Interviewer: The target is a phosphotransferase family protein from Actinomycetes.

Target sequence: MTTYGDPLQDALELDDLALDRWLAEFHARHPLRHPLHGDYYTGNTLARDGGIVAVLDWDEAFVGAPEVELAAAALEWGDDELGPSREFVQAYHEAGGTAGELDEEALAQLIRHKLRREYAYFHRAVRAGVRHDADDLEYHRDRVALFHELRP

Starting minibinder: SKEEAMVIMLVKIELLGKIYKELHADKDDDDIDDDEVKEFLEDAGDALIELYKEAGLIDDDFEDRFN

Predicted complex (target, then binder):
Amino acid sequence: MTTYGDPLQDALELDDLALDRWLAEFHARHPLRHPLHGDYYTGNTLARDGGIVAVLDWDEAFVGAPEVELAAAALEWGDDELGPSREFVQAYHEAGGTAGELDEEALAQLIRHKLRREYAYFHRAVRAGVRHDADDLEYHRDRVALFHELRP
Amino acid sequence: SKEEAMVIMLVKIELLGKIYKELHADKDDDDIDDDEVKEFLEDAGDALIELYKEAGLIDDDFEDRFN
């Protein structure tokens, strides 16, 4: 594994023209856009008595497809496990969210999009000299493995 | 449940986003400035926190993250 765990080599392995084409076709069929948080997960919320009273860290806010944020939020809730991620998506649609229904393929490919985007950020930080401990490196390696596992 | 709380808040954020989009209905999606979106959503969130503080539901240094 001389270059297999290298963040630069791993970033090159996440290039995926089929995913890029899939995303372009998905966005054409799902045209709804509106403002999104951009980084929605439990760590950006404040809670009291089992309820959320605040949402923090709007630095990533942007206008985009709610399906993209839904898949990302579902993965974070599910702690990278597909079962809990699907449960989050089901609860979201029962609550009347704006994203369209996601079949298994759509959820998987949108998760791959999130994983690839976050790995690109990690790769850029490594190239800029940011140091990461062994737990951080294992976390990112596990997410690269998940990206490849979810390939159609 | 904790899952339900996270889901409901995400849907509420979407509602705020749709309100902002309707206030700017004469713009194309690509013409909407991300920095203006950030400021609007952040100001709405800060206003809600201040209302909670004024009502005594949280104190001024409240930092309990939802785990």

Designer: Every structure and binding effect discussed here is computed, not measured.

Interviewer: What does E14D, in the binder's first helix, do?

Designer: Predicted binding is about the same. E14 hydrogen-bonds to target Y92 and to T98, including its backbone. The shorter aspartate keeps the Y92 bond but loses those to T98 and lies near the like-charged target E69. Those costs appear tolerable, but E14 stays.

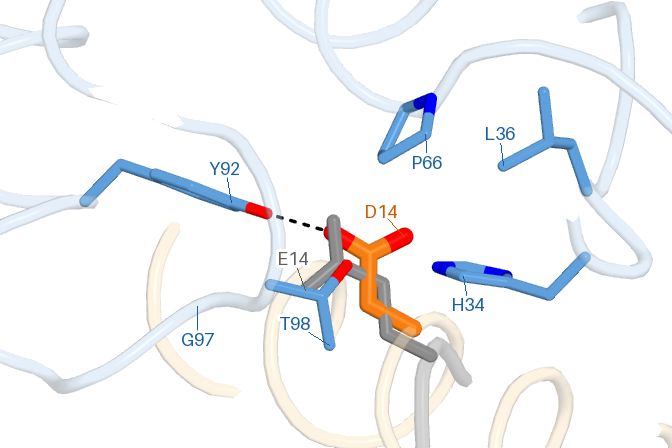
E14D with target H34, Y92 and T98, showing the old side chain in gray, the new one in orange and the target in blue. Each close-up shows one of several predicted models, with close polar atoms joined by dashes; the discussion ignores those that don't recur across predictions.

Interviewer: And V7Y, in the same helix?

Designer: It is a poorer predicted binder. Valine rests against target F88, A91 and Y92. Tyrosine also reaches A95, but binder L10 and E14 lose backbone-mediated hydrogen bonds to the target. The ring may be too bulky to let the helix settle, so V7 is retained.

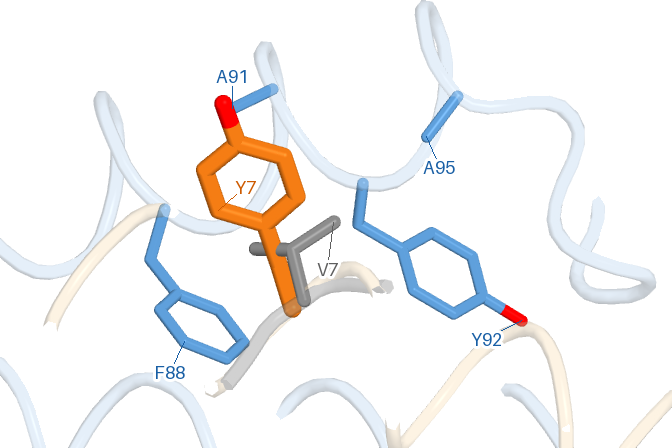
V7Y beside target F88, A91, Y92 and A95.

Interviewer: How does Y20H, further along that helix, compare?

Designer: The predicted effect is neutral. Either ring lies against target P35, as aromatic rings often do with proline, while contacts elsewhere come and go. The starting design remains the incumbent.

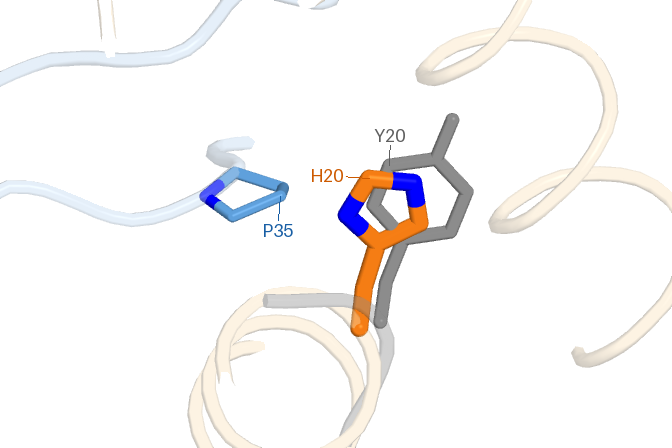
Y20H next to target P35.

Interviewer: What about V7L, E14A and G17K in the first helix, with D34Q in the second?

Designer: That is a large predicted loss, and the binder can no longer be placed reliably. Alanine cannot make E14's side-chain bonds to target Y92 and T98, and lysine adds bulk where G17 just grazes target H34 and P35. The changes also disturb V7's nonpolar seat and D34's bond to the backbone of target V63. Any could contribute, and none is kept.

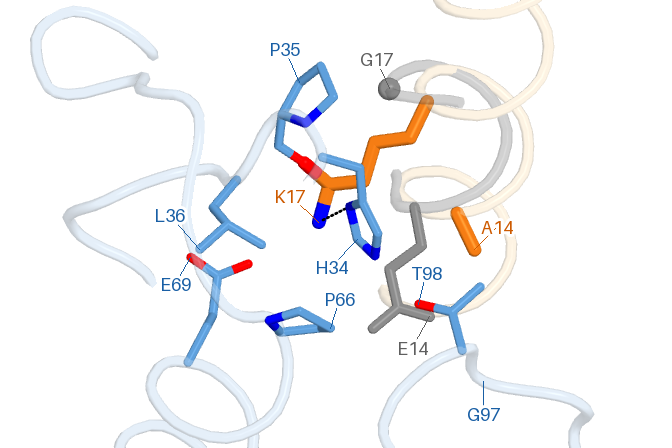
E14A and G17K amid target H34, P35, E69 and T98.

Interviewer: Suppose the design carries L10Y, Y20L, L57Q and F66Q.

Designer: It is far inferior by the score, again with no trustworthy binding arrangement. L10 normally nestles among target Y40, E69, F88 and Y92, where tyrosine may not fit. F66, in the binder's tail, covers target T45, A47 and I52, which a polar glutamine would probably do less well. The changes at 20 and 57 could matter too, so the incumbent stands with no single culprit identified.

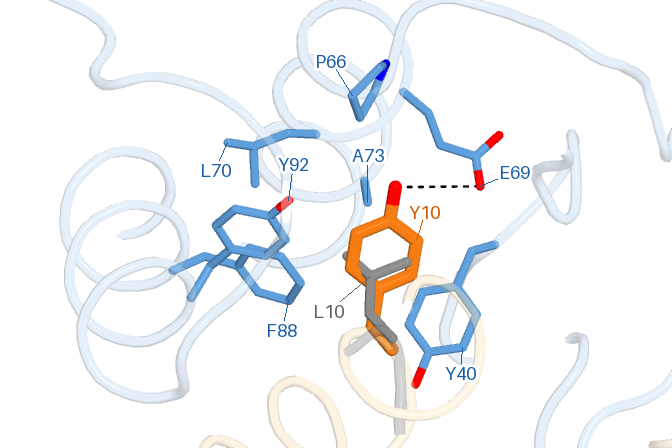
L10Y among target Y40, E69, F88 and Y92.

Interviewer: What comes of K2M, I13M, K18H and D34T together?

Designer: There is no appreciable predicted change. M2 adds target A47 and I52 to lysine's contact with W77, and M13 adds target H37. H18 trades target T98 for L32, while T34 gives up target F62 and the V63 bond. Gains and losses may cancel, and the set is dropped.

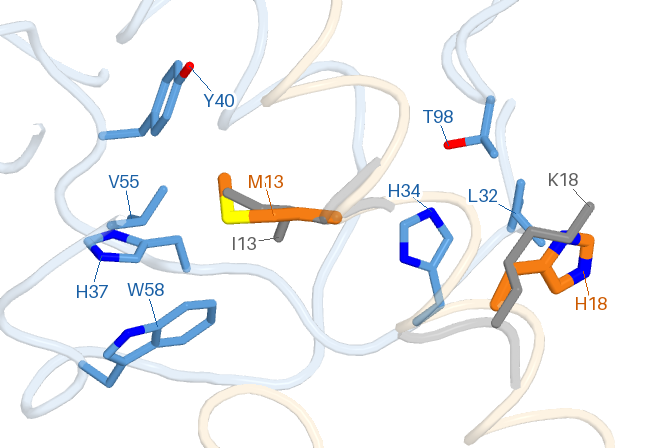
I13M and K18H with target L32, H34, H37, Y40, V55 and W58.

Interviewer: What happens with L41F, in the second helix?

Designer: Predicted binding is stronger. Leucine touches only target W58, whereas phenylalanine extends to P35 and L36 as well. The broader ring plausibly fills the nonpolar space between them. This design becomes the incumbent.

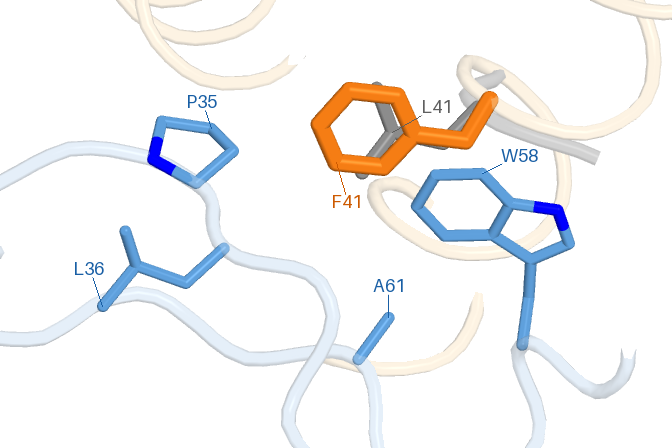
L41F with target P35, L36, W58 and A61.

Interviewer: And M9S, back in the first helix?

Designer: It is level with the incumbent by the score. Methionine lies against target Y40, I52 and V55. Serine keeps I52 and hydrogen-bonds to Y40, which may offset the lost nonpolar surface. M9 stays.

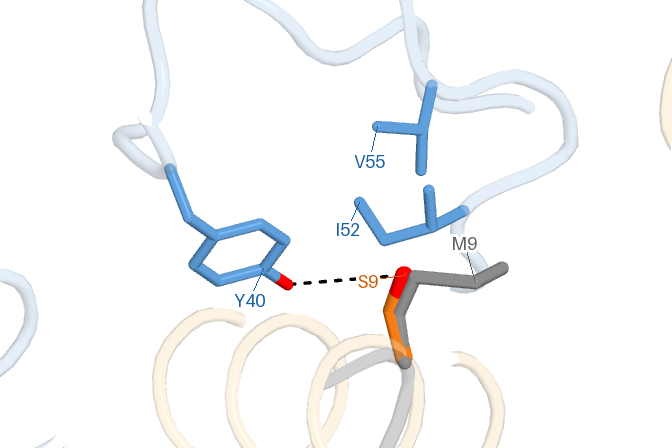
M9S near target Y40, I52 and V55.

Interviewer: How does K21P, late in that helix, fare?

Designer: The predicted effect is negative. Lysine touches target R33 and H34 and bonds to the R33 backbone, while proline makes no lasting contact. Proline also lacks the amide hydrogen a helix uses, so local distortion may contribute. It is not adopted.

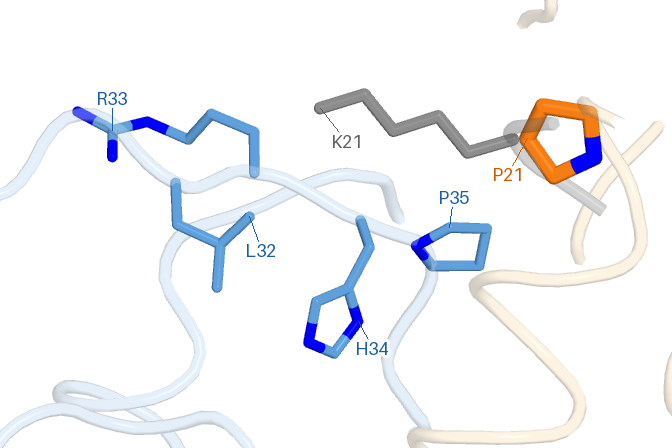
K21P beside target L32, R33, H34 and P35.

Interviewer: Now K18Q and Y20F in the first helix, with G45E and L48R in the second?

Designer: The combination is a better predicted binder. Q18 keeps target H34 but loses T98, and F20 stays on target P35. Binder positions 45 and 48 previously had no stable contact. Now E45 lies against target V55 and W58 and bonds to the V55 backbone, while binder R48 bonds to the backbone of target I52 and V53. Engaging that strand is a plausible explanation, though no substitution is isolated. All four enter the incumbent.

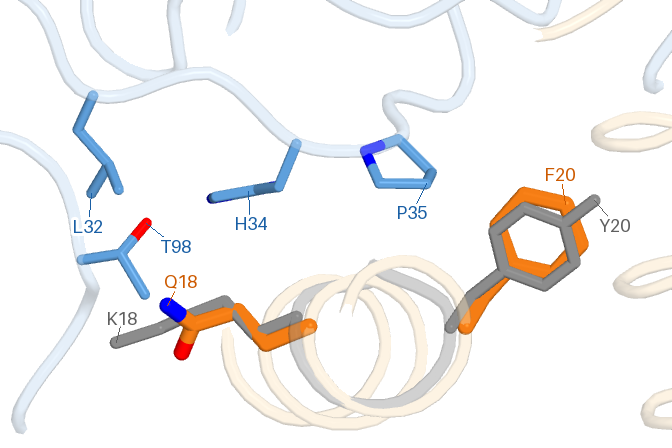
K18Q and Y20F with target L32, H34, P35 and T98.

Interviewer: What does L57T, in the tail, change?

Designer: Predicted binding hardly moves. The incumbent's leucine only brushes target R48, and the threonine design makes a backbone hydrogen bond to it. Leucine makes that bond in the starting design too, so it needs no threonine, and L57 stays.

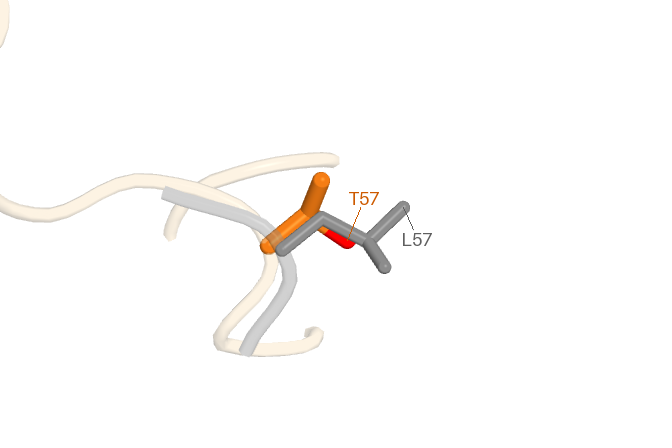
L57T, with no target residue near enough to draw.

Interviewer: And R65Y, also in the tail?

Designer: It is an equally good predicted binder, more or less. Arginine forms a salt bridge with target D57, bonds to the G43 backbone and touches L46. Tyrosine instead lies against target R48 and hydrogen-bonds to it. One attachment seems to replace another, and R65 is retained.

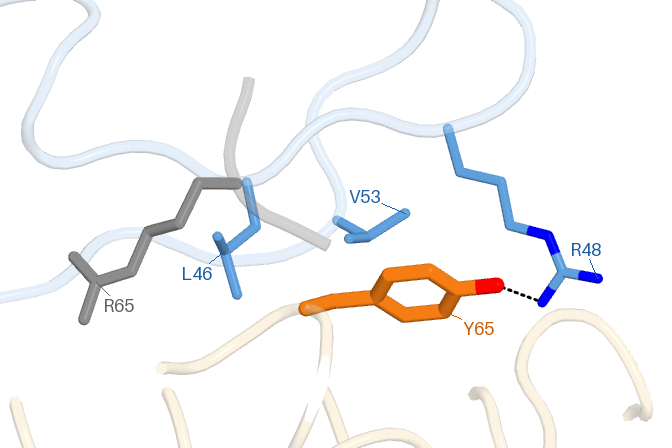
R65Y with target L46, R48 and V53, the old binder overlaid on the new pose.

Interviewer: What about K21M?

Designer: That gives a predicted gain. Methionine gives up lysine's contact and hydrogen bond with target R33, keeps H34, and adds P35 and V63. A flexible, helix-friendly, nonpolar side chain seems to suit this patch, and proline's loss is unlikely to reflect the missing bond alone. M21 joins the incumbent.

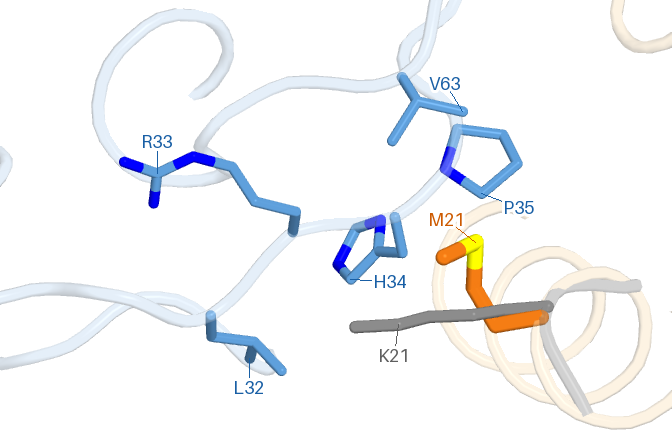
K21M with target R33, H34, P35 and V63.

Interviewer: How does E45F, in the second helix, compare?

Designer: The two are about even by the score. Phenylalanine loses glutamate's bond to the target V55 backbone but still covers V55 and W58, and adds A54. Nonpolar contact apparently can stand in for that bond. E45 stays.

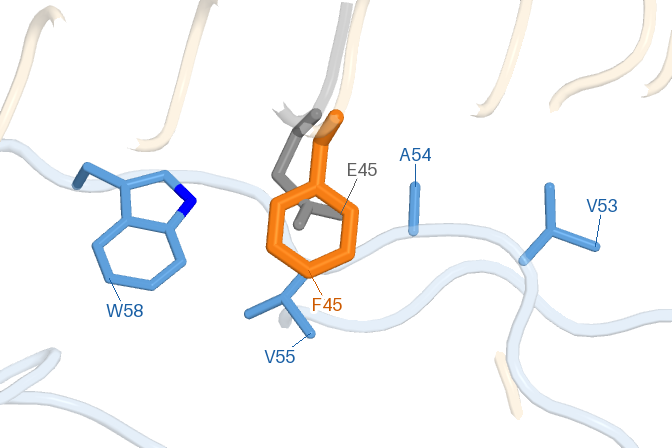
E45F against target V53, A54, V55 and W58.

Interviewer: And N67H, at the binder's C-terminus?

Designer: Predicted binding is weaker. Neither side chain holds a contact with the target, so the contacts do not explain it. The incumbent keeps N67.

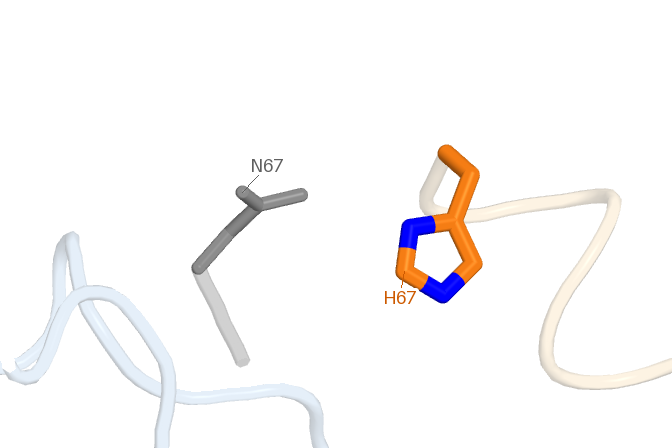
N67H, with the old binder overlaid on the new pose and no target residue within drawing range.

Interviewer: What is the effect of V7H?

Designer: The design is inferior by the score. Histidine meets the same target F88, A91 and Y92 as valine, but binder K2 loses target W77. As with tyrosine, a ring with a polar group seems to suit this site less than a compact nonpolar side chain. V7 remains.

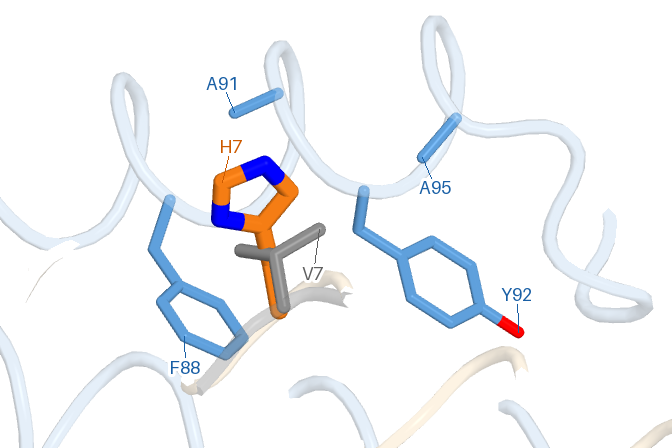
V7H beside target F88, A91, Y92 and A95.

Interviewer: What about L10V, F41W, D64V and R65N combined?

Designer: The predicted effect is strongly negative, and the binder shifts on the target. V10 loses target Y40, E69 and F88, touching Y92, A95 and G97 instead. W41 keeps target P35 and W58. In the tail, V64 loses the backbone pairing with target A47, and N65 loses the D57 salt bridge and G43 bond. Loosening both the first helix and the tail may explain the shift, but the individual effects cannot be separated. The incumbent is unchanged.

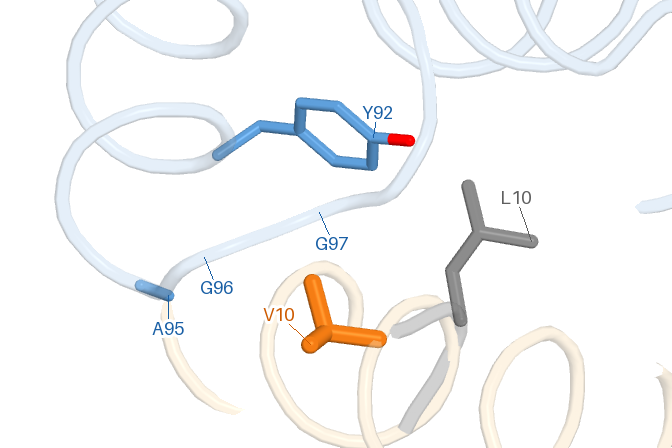
L10V near target Y92, A95, G96 and G97, with the old binder overlaid on the new pose.

Interviewer: Which design is best overall?

Designer: The one carrying K18Q, Y20F, K21M, L41F, G45E and L48R. It is a far better predicted binder than the start, with a confidently modelled interface.

Its sequence: SKEEAMVIMLVKIELLGQIFMELHADKDDDDIDDDEVKEFFEDAEDARIELYKEAGLIDDDFEDRFN

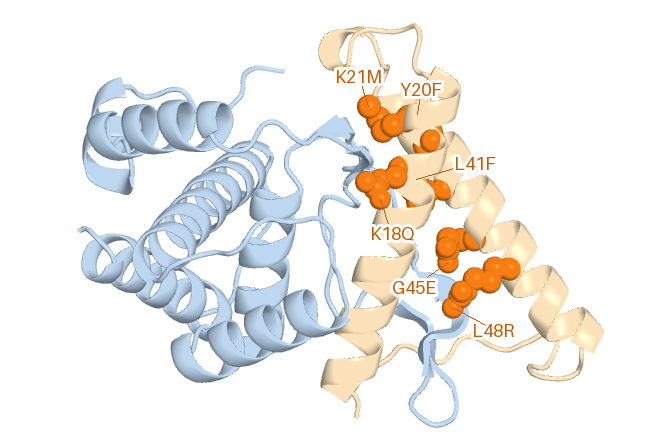
The final complex, with the target in pale blue, the binder in pale orange and the side chains that differ from the start as orange spheres.

Interviewer: What does this target want from a binder?

Designer: The predictions favor a nonpolar first-helix face, with M6, V7, L10 and I13 spread across target Y40, W58, W77, F88 and Y92, and an acidic side chain at 14 bonding to Y92. They favor phenylalanine at 41, between target P35 and W58, and methionine at 21, against target H34, P35 and V63. Glutamate or phenylalanine at 45 and arginine at 48 engage the target strand around V53 and V55, although their separate contributions are unknown. The tail adds F62 and F66 for nonpolar contact, and backbone pairing with target T45 and A47.

Binder positions 9, 20, 57 and 65 tolerate the single substitutions tried. The predictions argue against tyrosine or histidine at 7, proline at 21 and, for unclear reasons, histidine at 67. Changing L10 together with the tail also looks risky, since both such designs show large predicted losses.